# Antibody substitutions against a Paenibacillus glutaredoxin

The target was glutaredoxin from Paenibacillus: MTDERVNEVSKRIEIFTDSGRFGDQFTERVKGAACPRCVITVYDAHQPEALETMRAKAEAYGVTILPSVAVDGHLVDMDSLQQGTIRKGLNPC

The starting antibody Fv, numbered sequentially along each chain, was: VH: EVQLVQSGAEVKKPGSSVKVSCKASGYTFTSDYMHWVRQAPGQGLEWIGEIYPAIHTIKYNQKFKDRATLTVDKSTSTAYMELSSLRSEDTAVYYCARGARGTLLPIMDVWGQGTLVTVSS VL: DIQMTQSPSSVSASVGDRVTITCKASQSIYDSLAWYQQKPGKSPKLLIYKANNLQSGVPSRFSDSGSGTDFTLTISSLQPEDFATYFCQQLYTFPLTFGGGTKVEIK

Predicted starting complex, target first:
Amino acid sequence: MTDERVNEVSKRIEIFTDSGRFGDQFTERVKGAACPRCVITVYDAHQPEALETMRAKAEAYGVTILPSVAVDGHLVDMDSLQQGTIRKGLNPC
Amino acid sequence: EVQLVQSGAEVKKPGSSVKVSCKASGYTFTSDYMHWVRQAPGQGLEWIGEIYPAIHTIKYNQKFKDRATLTVDKSTSTAYMELSSLRSEDTAVYYCARGARGTLLPIMDVWGQGTLVTVSS
Amino acid sequence: DIQMTQSPSSVSASVGDRVTITCKASQSIYDSLAWYQQKPGKSPKLLIYKANNLQSGVPSRFSDSGSGTDFTLTISSLQPEDFATYFCQQLYTFPLTFGGGTKVEIK
Repeated sequence: MTDERVNEVSKRIEIFTDSGRFGDQFTERVKGAACPRCVITVYDAHQPEALETMRAKAEAYGVTILPSVAVDGHLVDMDSLQQGTIRKGLNPC
Repeated sequence: EVQLVQSGAEVKKPGSSVKVSCKASGYTFTSDYMHWVRQAPGQGLEWIGEIYPAIHTIKYNQKFKDRATLTVDKSTSTAYMELSSLRSEDTAVYYCARGARGTLLPIMDVWGQGTLVTVSS
Repeated sequence: DIQMTQSPSSVSASVGDRVTITCKASQSIYDSLAWYQQKPGKSPKLLIYKANNLQSGVPSRFSDSGSGTDFTLTISSLQPEDFATYFCQQLYTFPLTFGGGTKVEIK
């Protein structure tokens, strides 16, 4: 028996932020736009123990500004995020 | 070579406004935050705020929120800081400073030369 | 707001001396701190951030240490070009805040 749901796309959403500078509003907007099967990881520079992992991921994806979000390892365009098109920029499931 | 070149010194009367310019060259102007910091004579440094030029996102130090206005002109790669309702205690050197590229930290790695604003009757 | 307190406000030293400047935060900022140098009539220059990340072109005689609330900048062997005012800055939360400065001057 083949479960057709194993072919269903679930997105990896990686959020890059600093809650000491930007608060939580951006992160909550991204979470609200994500589909139920999306896996969300938050890299928060305000959490000092997470910074080295965050920098490694940021370097790999080319993150140069905060806040940012990547979907399946690809940065979402900043203009799309800021102009209220966050759901379109996330390429929802 | 990355450079930030600011407008010249200003002498202002109390109650007026000043607009300081900061022209960026040697990097992509929209790629990093621009900060504004001031230094009163014989005093330390005070952060006014930051602007992200690509989309005009601004954070102000609450102390200045009602009097300071940060703007950019992307076509000329120029940032502006306007301070209104000037008083004698606003006499200071005003700096623009670029956020350090690629660090994801609000450290300021390139500074303008400073603009002295003197407020006196 | 996080207050940054520097001490001493000034220090007199000779070329070759080891100089230590301290910075205290009003609450934990972990290691989220930067140091700047400012010579008279000049703009500040970034030296070090987040526990010994030296900015390009900064001599290795500059180092920092500390975490939490207590931080130090050390100049291991003072050179003539190091006579300046030094500021710490917390990077942890907005508004960004600076210490009051420490002037290093010739004895």

All structures, and all verdicts on whether binding rose, fell or held steady, were computed rather than measured.

## 1. Light F94S

Predicted binding after light F94S was far better than that of the starting antibody. In CDR-L3, the phenylalanine had rested against target R21. Serine gave up that contact but kept the backbone hydrogen bond with target G20.

Target R21 exchanged its hydrogen bond to the heavy L104 backbone for a salt bridge with heavy E50. Heavy G102 also gained a backbone hydrogen bond with target T64, while light T93 eased away from target G20. Removing the ring may have freed the arginine to reach a charged partner. This mutant became the template, the design on which further substitutions were made.

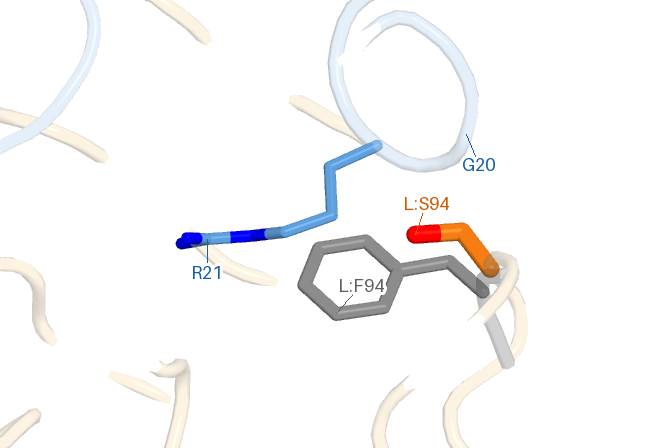
Light F94S beside target G20 and R21, with the old side chain gray, the new one orange and target residues blue. Throughout, dashed lines are the polar contacts of just the one model drawn; some don't hold up in repeat predictions, and the text doesn't count them.

## 2. Heavy H56N and T57L

Modelled binding by the heavy H56N/T57L mutant surpassed that of the template. In CDR-H2, heavy T57 had made no steady contact, whereas leucine reached target F22, Q25 and P67. Heavy position 56 stayed peripheral, with histidine grazing target Q82 and asparagine grazing target R29 and Q82. Heavy R101 also gained contact with target I65.

Covering a largely nonpolar patch with leucine was a plausible source of the gain, although neither substitution was tested alone. Both were carried forward.

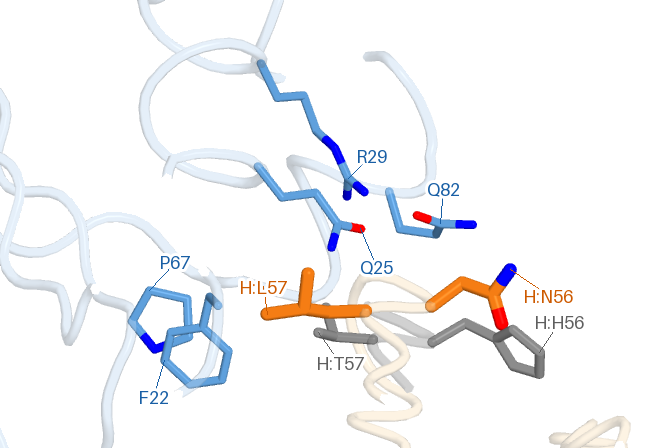
Heavy H56N and T57L with target F22, Q25, R29, P67 and Q82.

## 3. Light T93D

Light T93D was predicted to leave the antibody about as potent a binder as the template. Threonine had only brushed target G20 and H46 from CDR-L3, while aspartate settled against that histidine. The closer contact brought no evident benefit, and threonine stayed.

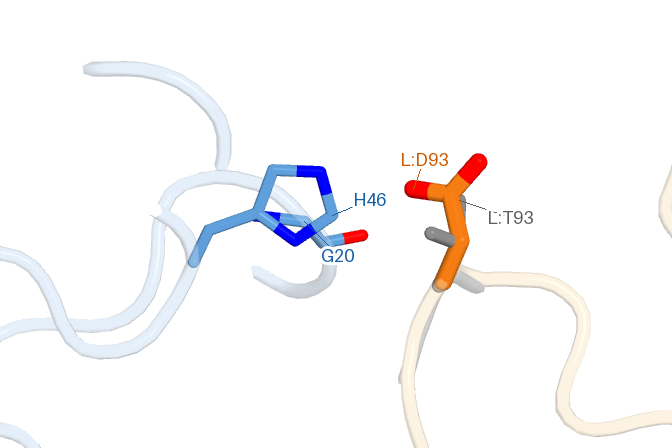
Light T93D near target G20 and H46.

## 4. Heavy L104I

Heavy L104I yielded a looser predicted binder than the template. The CDR-H3 leucine had lain along target loop residues V63, T64, I65 and L66, and isoleucine retained only the last of these. The two side chains share their size and greasiness, but isoleucine branches closer to the backbone, which probably spoiled the fit. Leucine was kept.

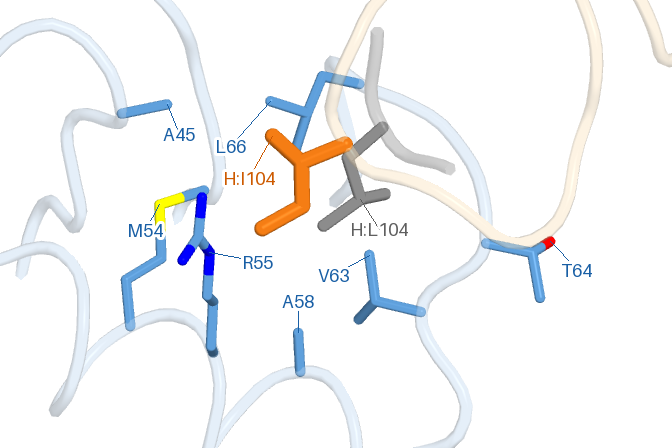
Heavy L104I among target residues including A58, V63, T64 and L66.

## 5. Heavy I55Q and R101T

Next to the template, the heavy I55Q/R101T mutant was expected to bind worse. Heavy I55 in CDR-H2 had contacted target F26 and M78, with its backbone hydrogen-bonded to target R29. Glutamine still engaged all three, reached target L81 and formed hydrogen bonds to the backbone of target M78 and L81. In CDR-H3, heavy R101 had hydrogen-bonded to target T64 and leaned on target I65, whereas threonine merely rested against target T64.

The cost could have come from losing the arginine's contacts, from placing a polar amide among nonpolar residues, or from both. Neither substitution was kept.

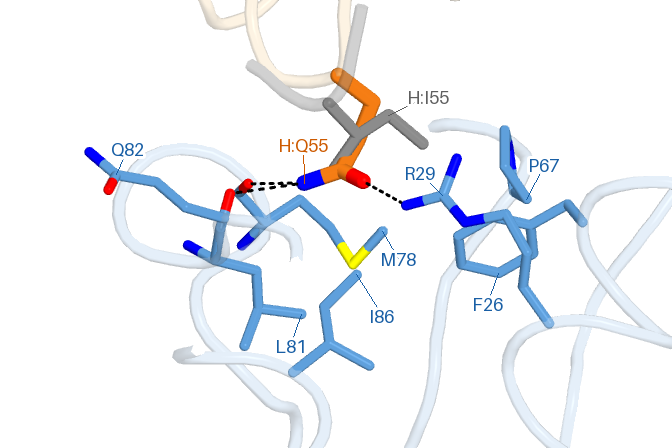
Heavy I55Q with target residues including F26, R29, M78 and L81.

## 6. Heavy A54L

Computed binding after heavy A54L was on par with that of the template. Both side chains met target M78 and D79 from CDR-H2, so the extra bulk found no new partner, and heavy T30 lost its hydrogen bond to target D79. Alanine remained in place.

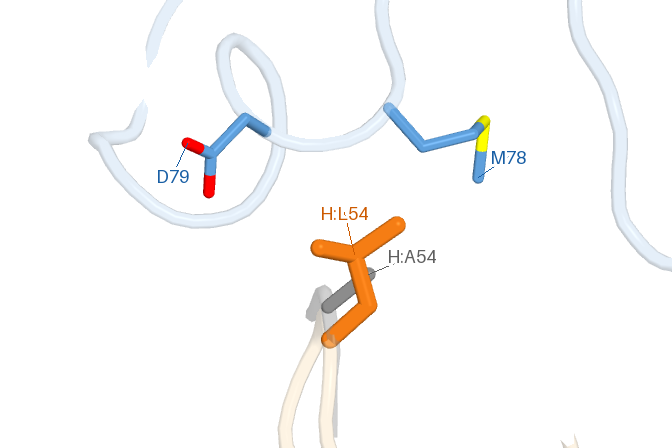
Heavy A54L beside target M78 and D79.

## 7. Heavy G99V

Predicted binding by the heavy G99V mutant trailed that of the template. Neither residue made steady contact with the target, so the contacts did not explain the loss. Glycine may have allowed a CDR-H3 shape that the bulkier, less flexible valine disturbed. The template was unchanged.

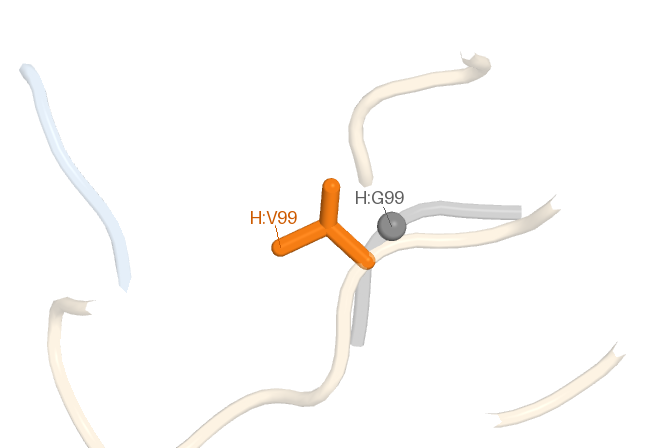
Heavy G99V, with no target residue close enough to be drawn.

## 8. Heavy Y52F and N56L

Together, heavy Y52F and N56L left the antibody's modelled binding strength level with the template's. Phenylalanine preserved the tyrosine's contacts with target I65, P67 and M78, suggesting that the ring did the work at this CDR-H2 position. Leucine sat more firmly against target Q82 than asparagine had, but no longer grazed target R29. The pair was not adopted.

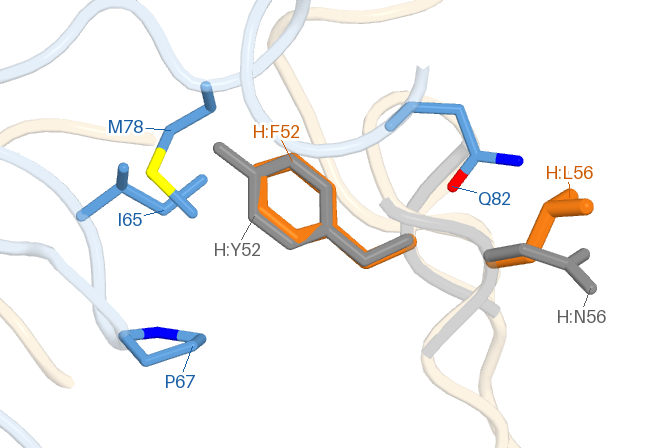
Heavy Y52F and N56L with target I65, P67, M78 and Q82.

## 9. Light Y30R

Light Y30R yielded a binder predicted to be equivalent to the template. The CDR-L1 tyrosine had lain against target P48, whereas arginine hydrogen-bonded to the backbone of target A45. Light S94 gained a hydrogen bond to the backbone of target R21, and light Y92 lost one to the backbone of target H46. These exchanges may have roughly cancelled, and tyrosine stayed.

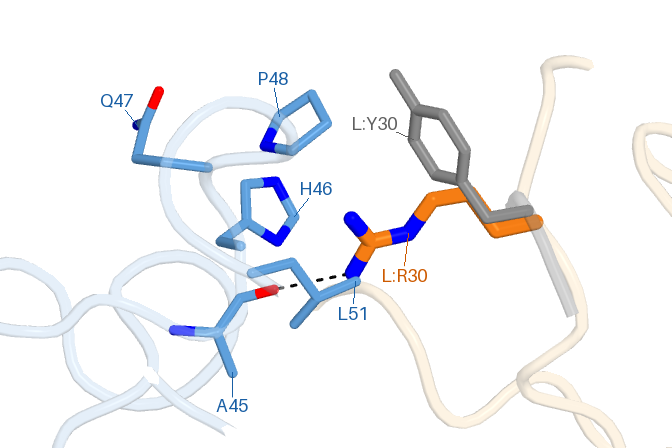
Light Y30R near target A45, H46, Q47, P48 and L51.

## 10. Heavy Y33F

Compared with the template, the heavy Y33F mutant bound better in the predictions. The CDR-H1 tyrosine had contacted target F22 and I65 and hydrogen-bonded to the backbone of target L66. Phenylalanine lost that bond, kept both nonpolar contacts and added target P67.

A hydroxyl must shed water to enter an interface, and this one's hydrogen bond may not have repaid the cost. The smaller side chain may also have fitted more easily. This mutant became the template.

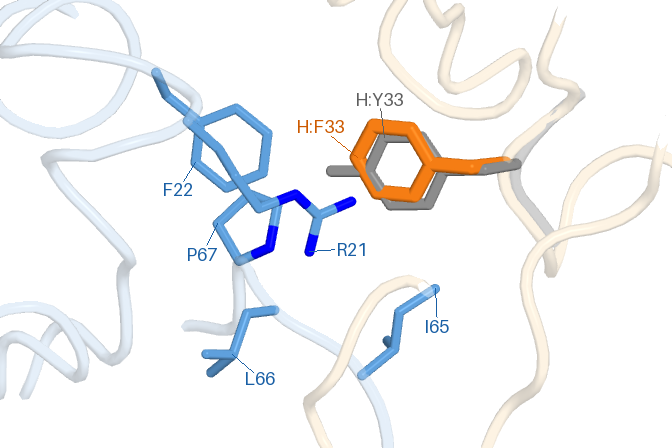
Heavy Y33F with target R21, F22, I65, L66 and P67.

## 11. Heavy Y52F

Predicted binding after heavy Y52F alone matched that of the new template. Either ring covered target I65, P67 and M78, and heavy T30 gained a packing contact with target D79. Unlike at heavy position 33, removing the hydroxyl made no clear difference, so tyrosine was retained.

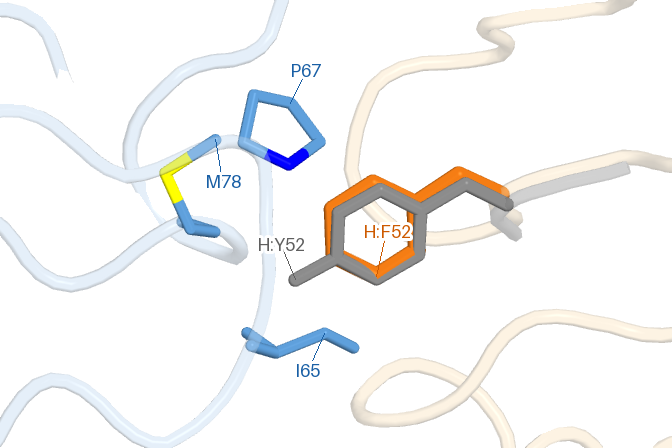
Heavy Y52F beside target I65, P67 and M78.

## 12. Heavy F33H

Computed binding by the heavy F33H mutant resembled that of the template. Histidine kept the contacts with target F22 and I65, lost target P67 and restored the hydrogen bond to the backbone of target L66.

The less favored tyrosine had made the same contacts, so contacts alone could not rank the three rings. Perhaps the site accepted a polar group as long as the side chain was compact. Phenylalanine stayed.

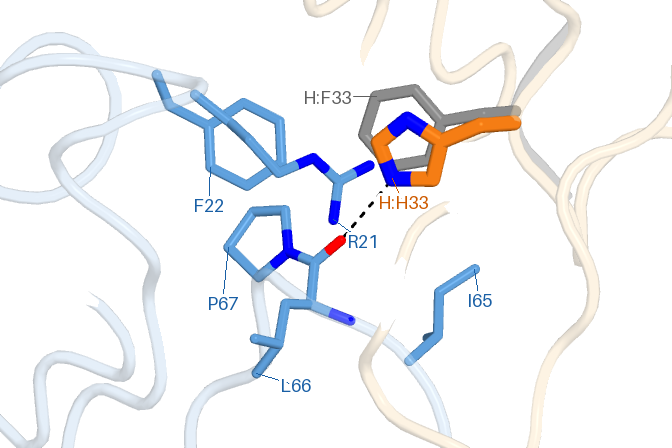
Heavy F33H with target R21, F22, I65, L66 and P67.

## 13. Heavy E50L and I55Q

Heavy E50L with I55Q was predicted to make the antibody a far less potent binder than the template. Leucine removed the CDR-H2 salt bridge to target R21 and scarcely reached target F22. Glutamine retained the isoleucine's contacts with target F26, R29, M78 and L81, adding hydrogen bonds to the backbone of the last two. Elsewhere, heavy F33 gained contact with target L66 and light T93 with target G20, while heavy R101 lost target I65.

The missing salt bridge was a likely cause, but glutamine had also appeared in an earlier unfavorable pair and could have shared the blame. Both substitutions were dropped.

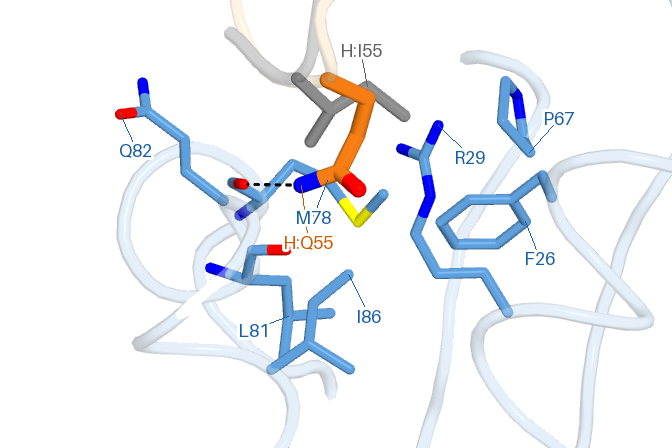
Heavy I55Q among target residues including F26, R29, M78 and L81.

## 14. Heavy G99V

Applied to the template that now carried heavy F33, heavy G99V yielded a looser binder in the model. Once again, neither residue had a steady target contact to account for the result. The repeat was consistent with an indirect role in shaping CDR-H3, and glycine was kept.

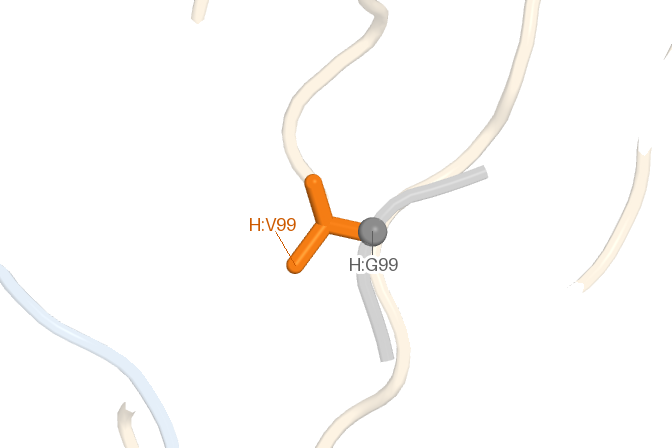
Heavy G99V, with no target residue near enough to show.

## 15. Heavy L104N

Next to the template, the heavy L104N mutant was predicted to bind far worse. Leucine had contacted target V63 through L66, but the mutant could not be placed reliably on the target, leaving its contacts unknown. Asparagine is roughly leucine-shaped but polar. Together with the isoleucine result, this suggested that the site needed both the shape and the nonpolar surface of leucine, which stayed.

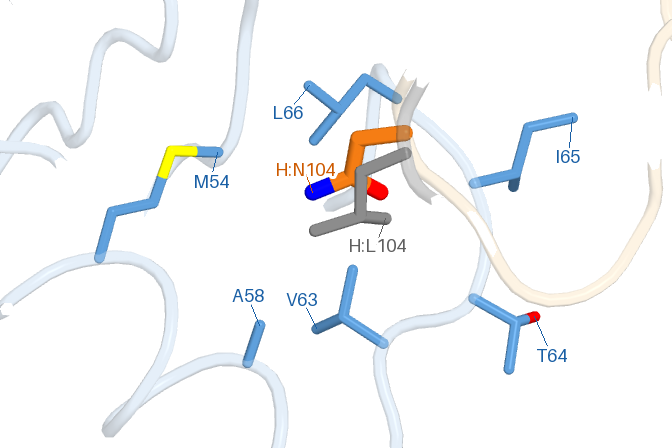
Heavy L104N laid onto the earlier design's pose, with target M54, A58, V63, T64, I65 and L66.

## 16. Light T93N

Expected binding after light T93N was on par with that of the template. Like aspartate before it, asparagine replaced the threonine's glancing contacts with target G20 and H46 with firmer packing against the histidine. The heavy I58 backbone also gained a hydrogen bond to target Q25. Neither contact brought a clear advantage, and the template stood.

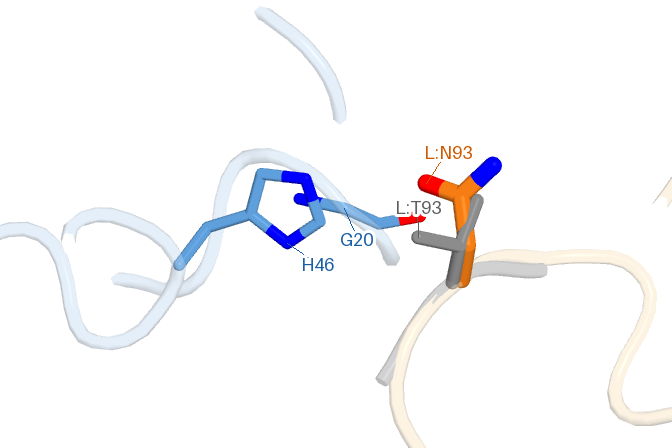
Light T93N beside target G20 and H46.

## What the predictions favored

The best design was mutant 10, which combined light F94S with heavy Y33F, H56N and T57L. It was predicted to bind far better than the starting antibody, with a confidently modelled interface.

Its sequence was: VH: EVQLVQSGAEVKKPGSSVKVSCKASGYTFTSDFMHWVRQAPGQGLEWIGEIYPAINLIKYNQKFKDRATLTVDKSTSTAYMELSSLRSEDTAVYYCARGARGTLLPIMDVWGQGTLVTVSS VL: DIQMTQSPSSVSASVGDRVTITCKASQSIYDSLAWYQQKPGKSPKLLIYKANNLQSGVPSRFSDSGSGTDFTLTISSLQPEDFATYFCQQLYTSPLTFGGGTKVEIK

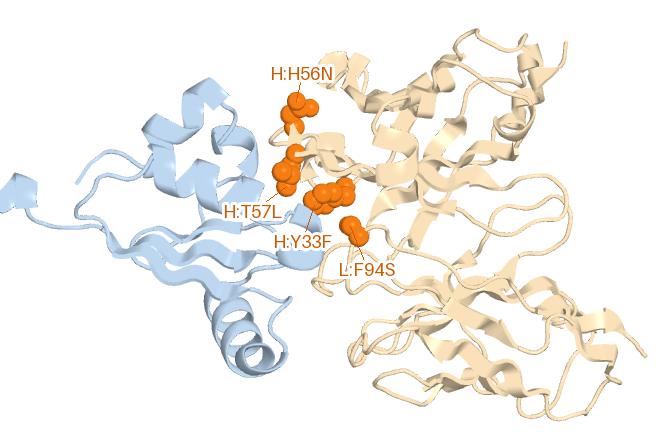
The whole final complex, with the target pale blue, the antibody pale orange and side chains that differ from the start as orange spheres.

The predictions favored a largely nonpolar heavy-chain surface against target F22 and the target loop from V63 to P67. That meant leucine at heavy 104, a compact ring (phenylalanine or histidine) at heavy 33, and tyrosine or phenylalanine at heavy 52. Heavy L57 and I55 extended this surface onto the target's helices, although both positions were varied only in pairs.

Around that core, the favored designs had a small serine at light 94, with heavy E50 paired to target R21 and heavy R101 and G102 hydrogen-bonded to target T64. Light 30 and 93 and heavy 54 and 56 tolerated alternatives.

The predictions argued against isoleucine or asparagine at heavy 104, valine in place of heavy G99, tyrosine at heavy 33 and phenylalanine at light 94. They also disfavored heavy I55Q combined with the loss of heavy E50 or R101, despite the glutamine's added hydrogen bonds.